# Reading a nanobody interface on a bacterial Toprim domain

The target's chain ends in an isoleucine, a branched, oily side chain that the starting nanobody surrounds with hydrophobic residues. This target is a bacterial Toprim domain-containing protein, and the site spans its C-terminal stretch.

Target: MDGERIVIVEGITDKRKIKKILAEDIEIICTHGTLGIERMEELILDYNLDERRVYILVDEDDSGYKLRKQLTAELPHAVHIYIDKAFREVAATPEPELARALLNRHFKVKSIYLI

Starting nanobody: QVQLQESGGGLVQAGGSLRLSCAAAGRTDSIALMGWFRQAPGKEREFVGTMYLEDGDTYYADSVKGRFIISRDNAKNTVYLQMNSLKPEDTAVYYCAALKMTGESGKADVYWGQGTQVTVSS

The predicted pose of the binder on its target:
């Protein structure tokens, strides 16, 4: 509702997979791993994250947990998208499971991936 | 529990048309999507098309696009597949499927019908 939606993922493989599944044009940015304080501040300013509806979709592994914690501290308004921990990585999550996780957060997805 | 029942299959000559129906019964609240899949002998089940029940948006496999049309009744408990300009390669058992969202993290159940045979002769 307020501000354009933006999705934060860890890597380029994650971004490509999500772009393939989405049926709408959503800006997706990659952190390329965990962030230092200066990189976090640059990201917030460059993408105007304080004014946008931010969604965090990162791996369910040690680096993903760290990154989610870092992002949560700086962006308390962000909405979290979780994958099933059994898959560990966003890129390794089967397309139907990932599409359903996005749909659950009210993203429009290509229905070919939902079943 | 959701039960799906397909009907409308049969034998038709190439170039002809058929309309399949899929009626959903049971706990049909929270069905997000209904659609059609098909399986020819010796092949994997393949996607045909789906409809989001909220807004009626549809998606089709390239092989049927422009020939097949998904529609629904006003109660949204029945979806249809209008199959036009049928070809022998459309011969298959056609299955209805429904996706019901059940919780967080994208958890969902998929329900399948029993299937209805479509045979297209030359």
């Amino acid at each position: 509702m307020d501000g354009e939606r933006i999705v934060i993922v860890e890597g380029i493989t994650d971004k490509r997979k999500i772009k393939k599944i989405l049926a709408e044009d959503i800006e997706i940015i990659c952190t390329h791993g965990t962030l230092g304080i200066e990189r976090m501040e640059e990201l917030i300013l460059d993408y105007n994250l304080d004014e946008r509806r931010v969604y965090i979709l990162v791996d369910e592994d040690d680096s993903g947990y760290k990154l989610r914690k870092q992002l949560t501290a700086e962006l308390p308004h962000a909405v979290h998208i979780y994958i099933d921990k059994a898959f560990r990585e966003v890129a390794a999550t089967p397309e139907p499971e990932l599409a359903r996780a996005l749909l659950n957060r009210h993203f429009k997805v290509k229905s070919i991936y939902l079943i | 529990q959701v039960q799906l029942q397909e009907s409308g299959g049969g034998l038709v000559q190439a170039g002809g048309s058929l309309r399949l129906s899929c009626a959903a019964a049971g706990r049909t609240d929270s069905i997000a999507l209904m659609g059609w899949f098909r399986q020819a002998p010796g092949k994997e089940r393949e996607f045909v098309g789906t409809m989001y029940l909220e807004d009626g948006d549809t998606y089709y496999a390239d092989s049927v696009k422009g020939r097949f049309i998904i529609s629904r009744d006003n109660a949204k408990n029945t979806v249809y597949l209008q199959m036009n300009s049928l070809k022998p390669e459309d011969t298959a058992v056609y299955y209805c499927a429904a996706l019901k969202m059940t919780g967080e993290s994208g958890k969902a159940d998929v329900y399948w019908g029993q299937g209805t045979q479509v045979t297209v002769s030359s």

All structures here are predictions, and each effect on binding is computed from them, not measured. Numbering runs sequentially along each chain, without an antibody scheme.

That terminal isoleucine, target I115, meets binder L33, F37, L99, V110 and W112. Nearby, the binder's CDR2 faces target K108 through S111, and its CDR3 lies over target R100. Each mutant is compared with the baseline, the best design so far. Mutations always refer to the binder.

## T50→E

Problem: What happens when this CDR2 threonine becomes a longer, charged glutamate?

Solution: Predicted stability stays about level, so the baseline stands. T50 touches and hydrogen-bonds to target S111. E50 does both, adds a bond to that serine's backbone and reaches target K110. But the pose shifts and binder Y52 loses target L114, so gains and losses may cancel.

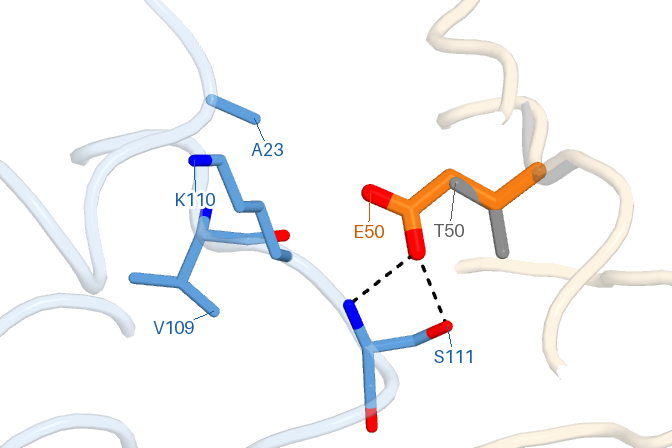
T50→E near target K110 and S111, with the old binder laid onto the new pose; old side chains are gray, new ones orange and target residues blue. Dashes in these pictures mark polar contacts in a single prediction; a bond that most other predictions lack is treated as absent in the text.

## L33→G and L99→A

Problem: Suppose two leucines, in CDR1 and CDR3, shrink together. How does the complex respond?

Solution: The pair is predicted neither to stabilize nor to destabilize it appreciably, and is set aside. G33 only grazes target I115, which L33 lay against. A99 keeps target L114 but gives up R100 and I115. Neighbors may compensate: binder A97 now meets target I115, and T50 engages target I112.

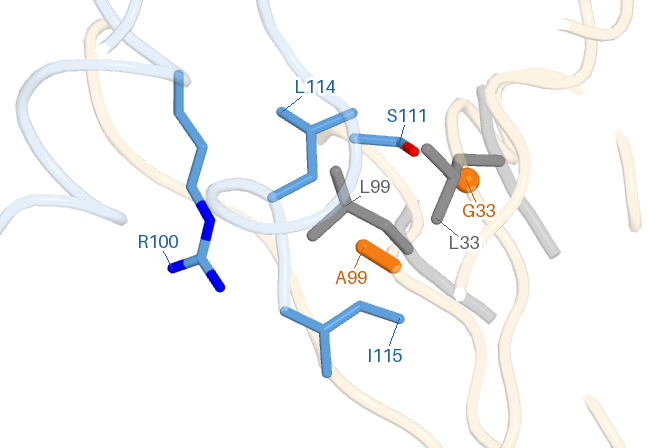
L33→G and L99→A beside target R100, L114 and I115.

## A32→M

Problem: Does a longer hydrophobic side chain in CDR1 help?

Solution: The model finds little change in stability, and A32 stays. Methionine rests against target L103, which alanine hardly reaches. Meanwhile binder D55 loses its salt bridge to target K108, perhaps offsetting the gain.

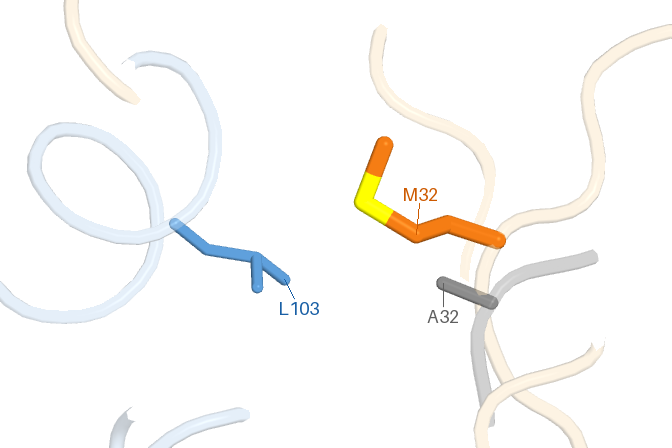
A32→M beside target L103.

## T50→Y and A108→W

Problem: What do two aromatic rings, in CDR2 and CDR3, bring?

Solution: They are predicted to destabilize the complex severely and are dropped. T50 bonds to target S111 and A108 sits against target R100, but the mutant has no reliable pose to compare. Crowding is plausible, though we cannot tell which ring would be responsible.

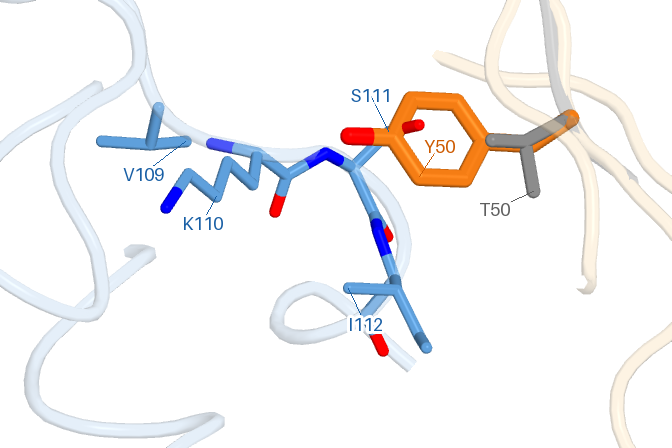
T50→Y near target S111 and I112, with the mutant laid onto the baseline's pose.

## D57→R

Problem: What follows from reversing a charge in CDR2?

Solution: The complex is predicted to be about as stable as before, so the baseline holds. D57 forms a salt bridge with target K108, whereas R57 lies against that lysine, positive beside positive. New contacts may cover the cost: binder K107 pairs with target E97, and M101 reaches target N104.

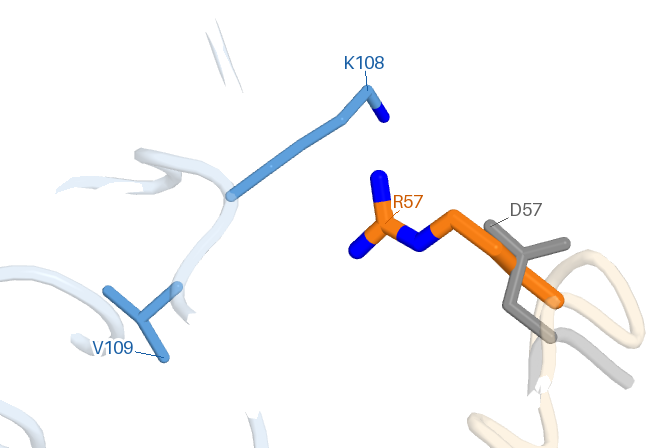
D57→R beside target K108 and V109.

## S105→F

Problem: Is a phenylalanine in the middle of CDR3 worth more than a serine?

Solution: Predicted stability hardly moves, and the serine remains. S105 only brushes target Y82 and A101, while F105 settles against Y82. Two aromatic rings make a reasonable pairing, yet here the added contact brings no clear benefit.

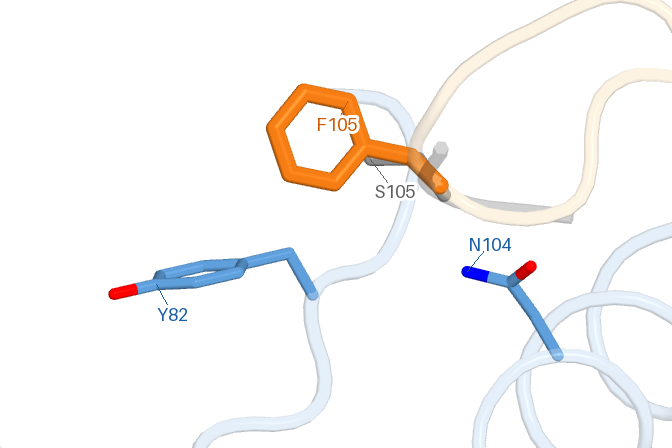
S105→F near target Y82 and N104.

## M101→L

Problem: How does one hydrophobic CDR3 residue compare with another of similar size?

Solution: Leucine is predicted to stabilize the complex, and this mutant becomes the baseline. M101 touches target R100; L101 keeps it and adds L103 and N104. The branched, less flexible side chain probably fits this face of the target's helix more snugly.

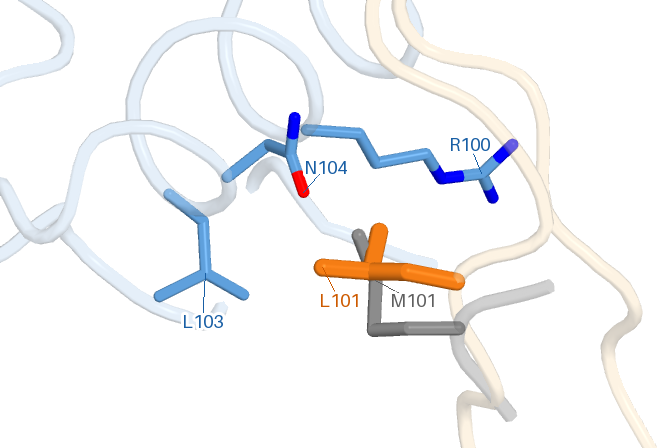
M101→L against target R100, L103 and N104.

## D57→T and S105→Q

Problem: With L101 in place, what do neutral polar replacements in CDR2 and CDR3 do?

Solution: Together they are predicted to destabilize the complex, so neither is kept. T57 loses the salt bridge to target K108 and finds no lasting partner. Q105 touches target Y82, whereas S105 in this baseline touches I83. Leaving the lysine may be the cost, but the two effects cannot be separated.

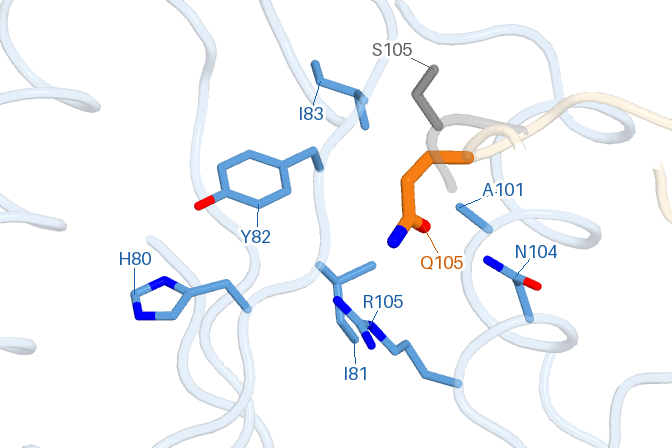
S105→Q near target Y82 and I83.

## V110→L

Problem: What does one extra carbon near the end of CDR3 do?

Solution: The prediction is a destabilized complex, and the baseline is unchanged. V110 skims target R100 and I115, while L110 presses against I115. However, binder L99 loses both of those residues, and Y52 trades target L114 for K108. In this loop context, leucine may gain its contact at its neighbors' expense.

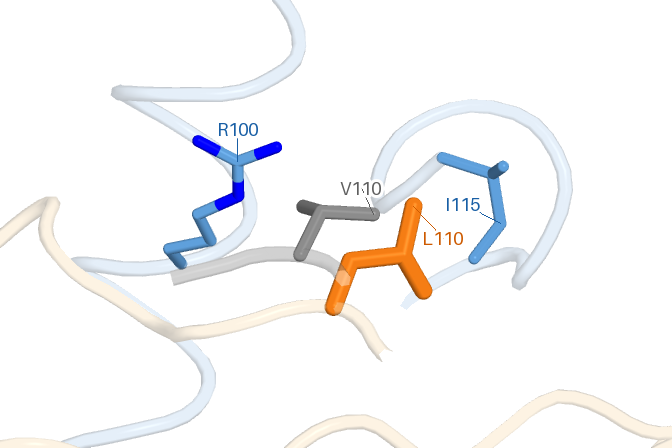
V110→L beside target R100 and I115.

## E104→Y and G106→H

Problem: Can the middle of CDR3 accommodate two ring-bearing residues?

Solution: This pair is predicted to destabilize the complex and is discarded. Y104 gives up glutamate's salt bridge to target R105 and bonds through its backbone to target N104. H106 reaches target D84 and A101, where glycine makes only faint contacts. Binder L99 again loses target R100 and I115. Either mutation could be responsible.

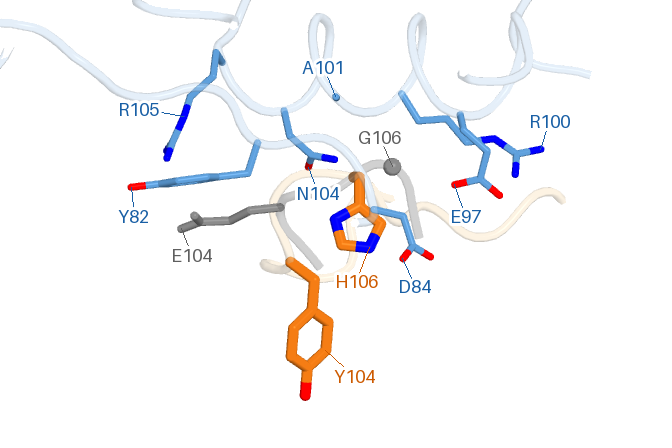
E104→Y and G106→H near target D84, A101, N104 and R105.

## D109→K

Problem: How does a charge reversal in CDR3 fare?

Solution: Lysine is predicted to destabilize the complex, so aspartate stays. Neither holds a steady contact with the target, leaving no direct explanation. Binder L99 and Y52 rearrange as they do with V110→L, which suggests an indirect effect.

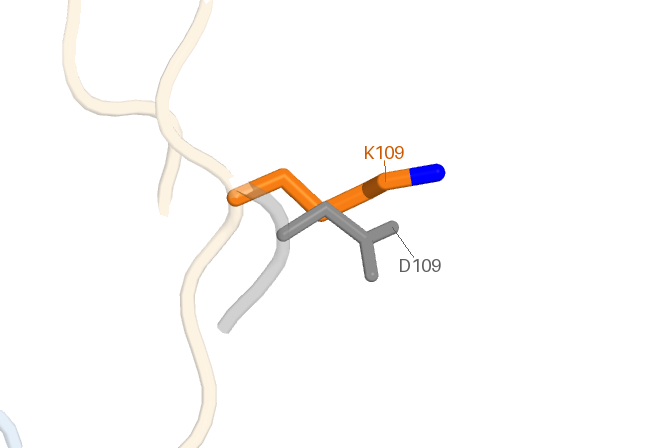
D109→K, with no target residue close enough to draw.

## G106→L

Problem: What if this CDR3 glycine alone acquires a hydrophobic side chain?

Solution: Destabilization is predicted, and G106 is retained. Glycine lies just within reach of target E97, R100 and A101, and the mutant yields no trustworthy pose. The loop may need glycine's small size or backbone freedom, which would also fit the histidine result.

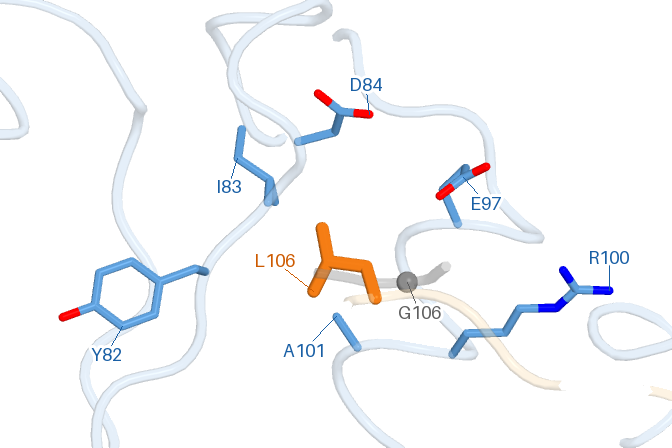
G106→L near target E97, R100 and A101.

## D57→Y and K107→P

Problem: What comes of exchanging two charges, in CDR2 and CDR3, for tyrosine and proline?

Solution: The pair is predicted to stabilize the complex greatly, and both enter the baseline. Y57 replaces the salt bridge with packing against target K108, whose long hydrocarbon stem suits a ring. K107 hardly touches target D84 and E97, whereas P107 rests on target R100 and may stiffen the loop.

The pose also shifts: binder L99 gains target L103 while losing I115, L101 gains target H106, and Y52 moves from target L114 to K108. Neither mutation can take the credit alone.

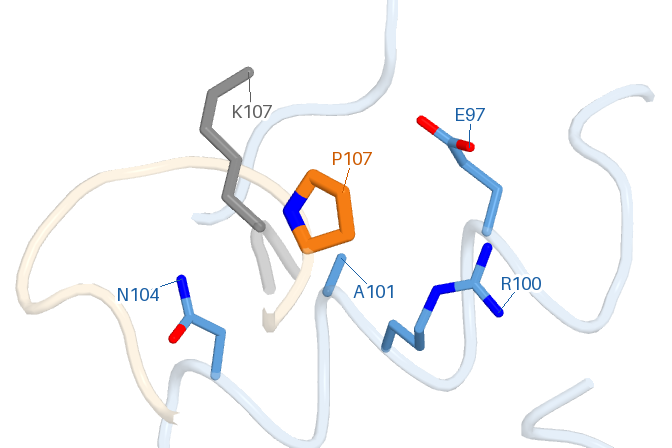
K107→P near target R100 and N104, with the old binder laid onto the new pose.

## Y52→E

Problem: On this new baseline, how does an acid compare with the tyrosine at CDR2 position 52?

Solution: Glutamate is predicted to destabilize the complex, so Y52 stays. Tyrosine touches target L103 and K108 and hydrogen-bonds to the backbone of target V109. E52 offers only a salt bridge to K108, and binder Y57 and L101 also lose contacts. One charge pair apparently cannot replace a ring with several jobs.

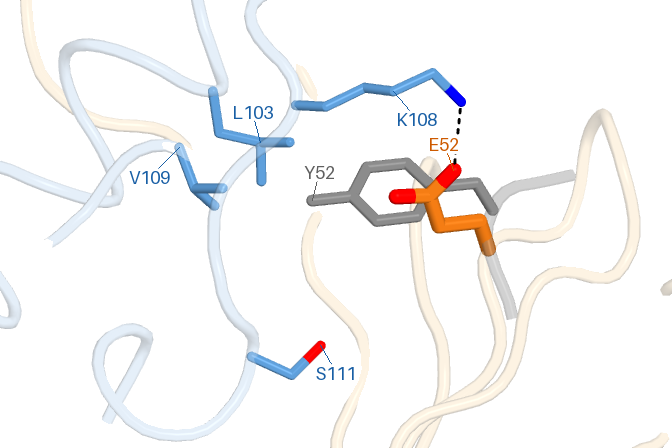
Y52→E near target L103, K108 and V109.

## E104→G and V110→L

Problem: What happens when V110→L returns, now with a glycine earlier in CDR3?

Solution: This combination is predicted to stabilize the complex and becomes the baseline. In the shifted pose, E104 already bonds to target N104 only through its backbone, and G104 preserves that bond. V110 touches target R100 and I115; L110 keeps R100, while framework R45 picks up I115. Leucine's changed fortunes could reflect the glycine or the new pose, or glycine may simply outweigh its cost.

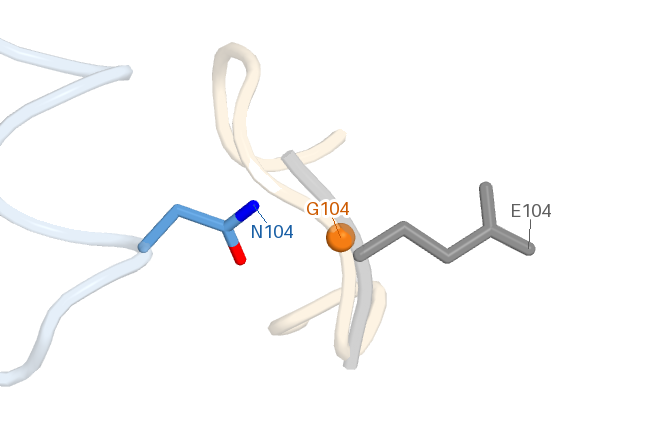
E104→G beside target N104.

## L33→W and G106→P

Problem: How do a larger CDR1 residue and a more rigid CDR3 backbone work together?

Solution: They are predicted to destabilize the complex sharply, and both are rejected. W33 extends leucine's contact with target L114 to S111 and I115, but binder R45, F47 and L99 each lose a contact. P106, lacking a backbone NH, loses glycine's hydrogen bond to target N104. Crowding, the lost bond or both may be to blame.

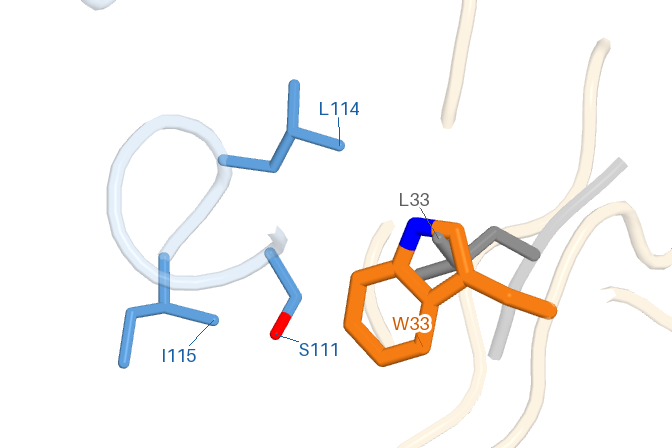
L33→W against target S111, L114 and I115.

## What this target wants

The best design carries D57→Y, M101→L, E104→G, K107→P and V110→L. Its modelled interface is confident, and it is predicted to form a far more stable complex than the starting nanobody.

Final nanobody: QVQLQESGGGLVQAGGSLRLSCAAAGRTDSIALMGWFRQAPGKEREFVGTMYLEDGYTYYADSVKGRFIISRDNAKNTVYLQMNSLKPEDTAVYYCAALKLTGGSGPADLYWGQGTQVTVSS

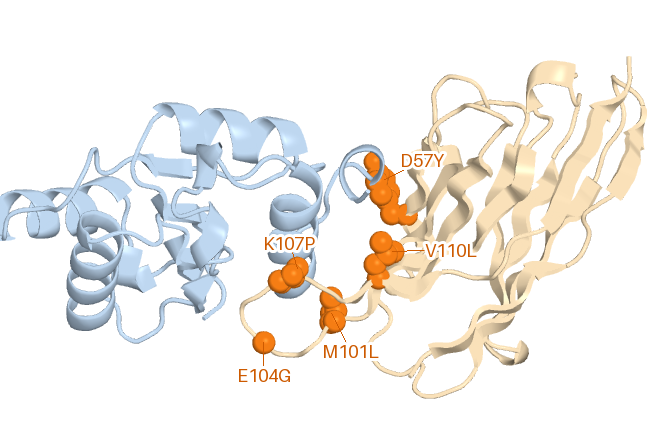
The whole final complex, target pale blue and binder pale orange, with side chains that differ from the start as orange spheres.

The predictions favor mostly hydrophobic cover for the target's tail: binder F37, R45 and W112 around I115, F47 on I112, and L33 and L99 on L114. In CDR2, they favor tyrosines at 52 and 57 against target K108, with D55 supplying a salt bridge and T50 hydrogen-bonding to target S111.

Along the target helix bearing R100, L103 and N104, they favor compact nonpolar side chains: binder L99, L101, P107 and, in this context, L110. Between these, binder T102, G104 and G106 offer backbone hydrogen bonds to target N104, and S105 bonds to the backbone of target Y82.

The predictions argue against replacing binder G106, since every mutant that does so fares worse, and against glutamate at 52 or lysine at 109. Large aromatics at 33, 50 and 108 deserve caution, though each is tested only within a pair. An added contact is best judged alongside what its neighbors lose.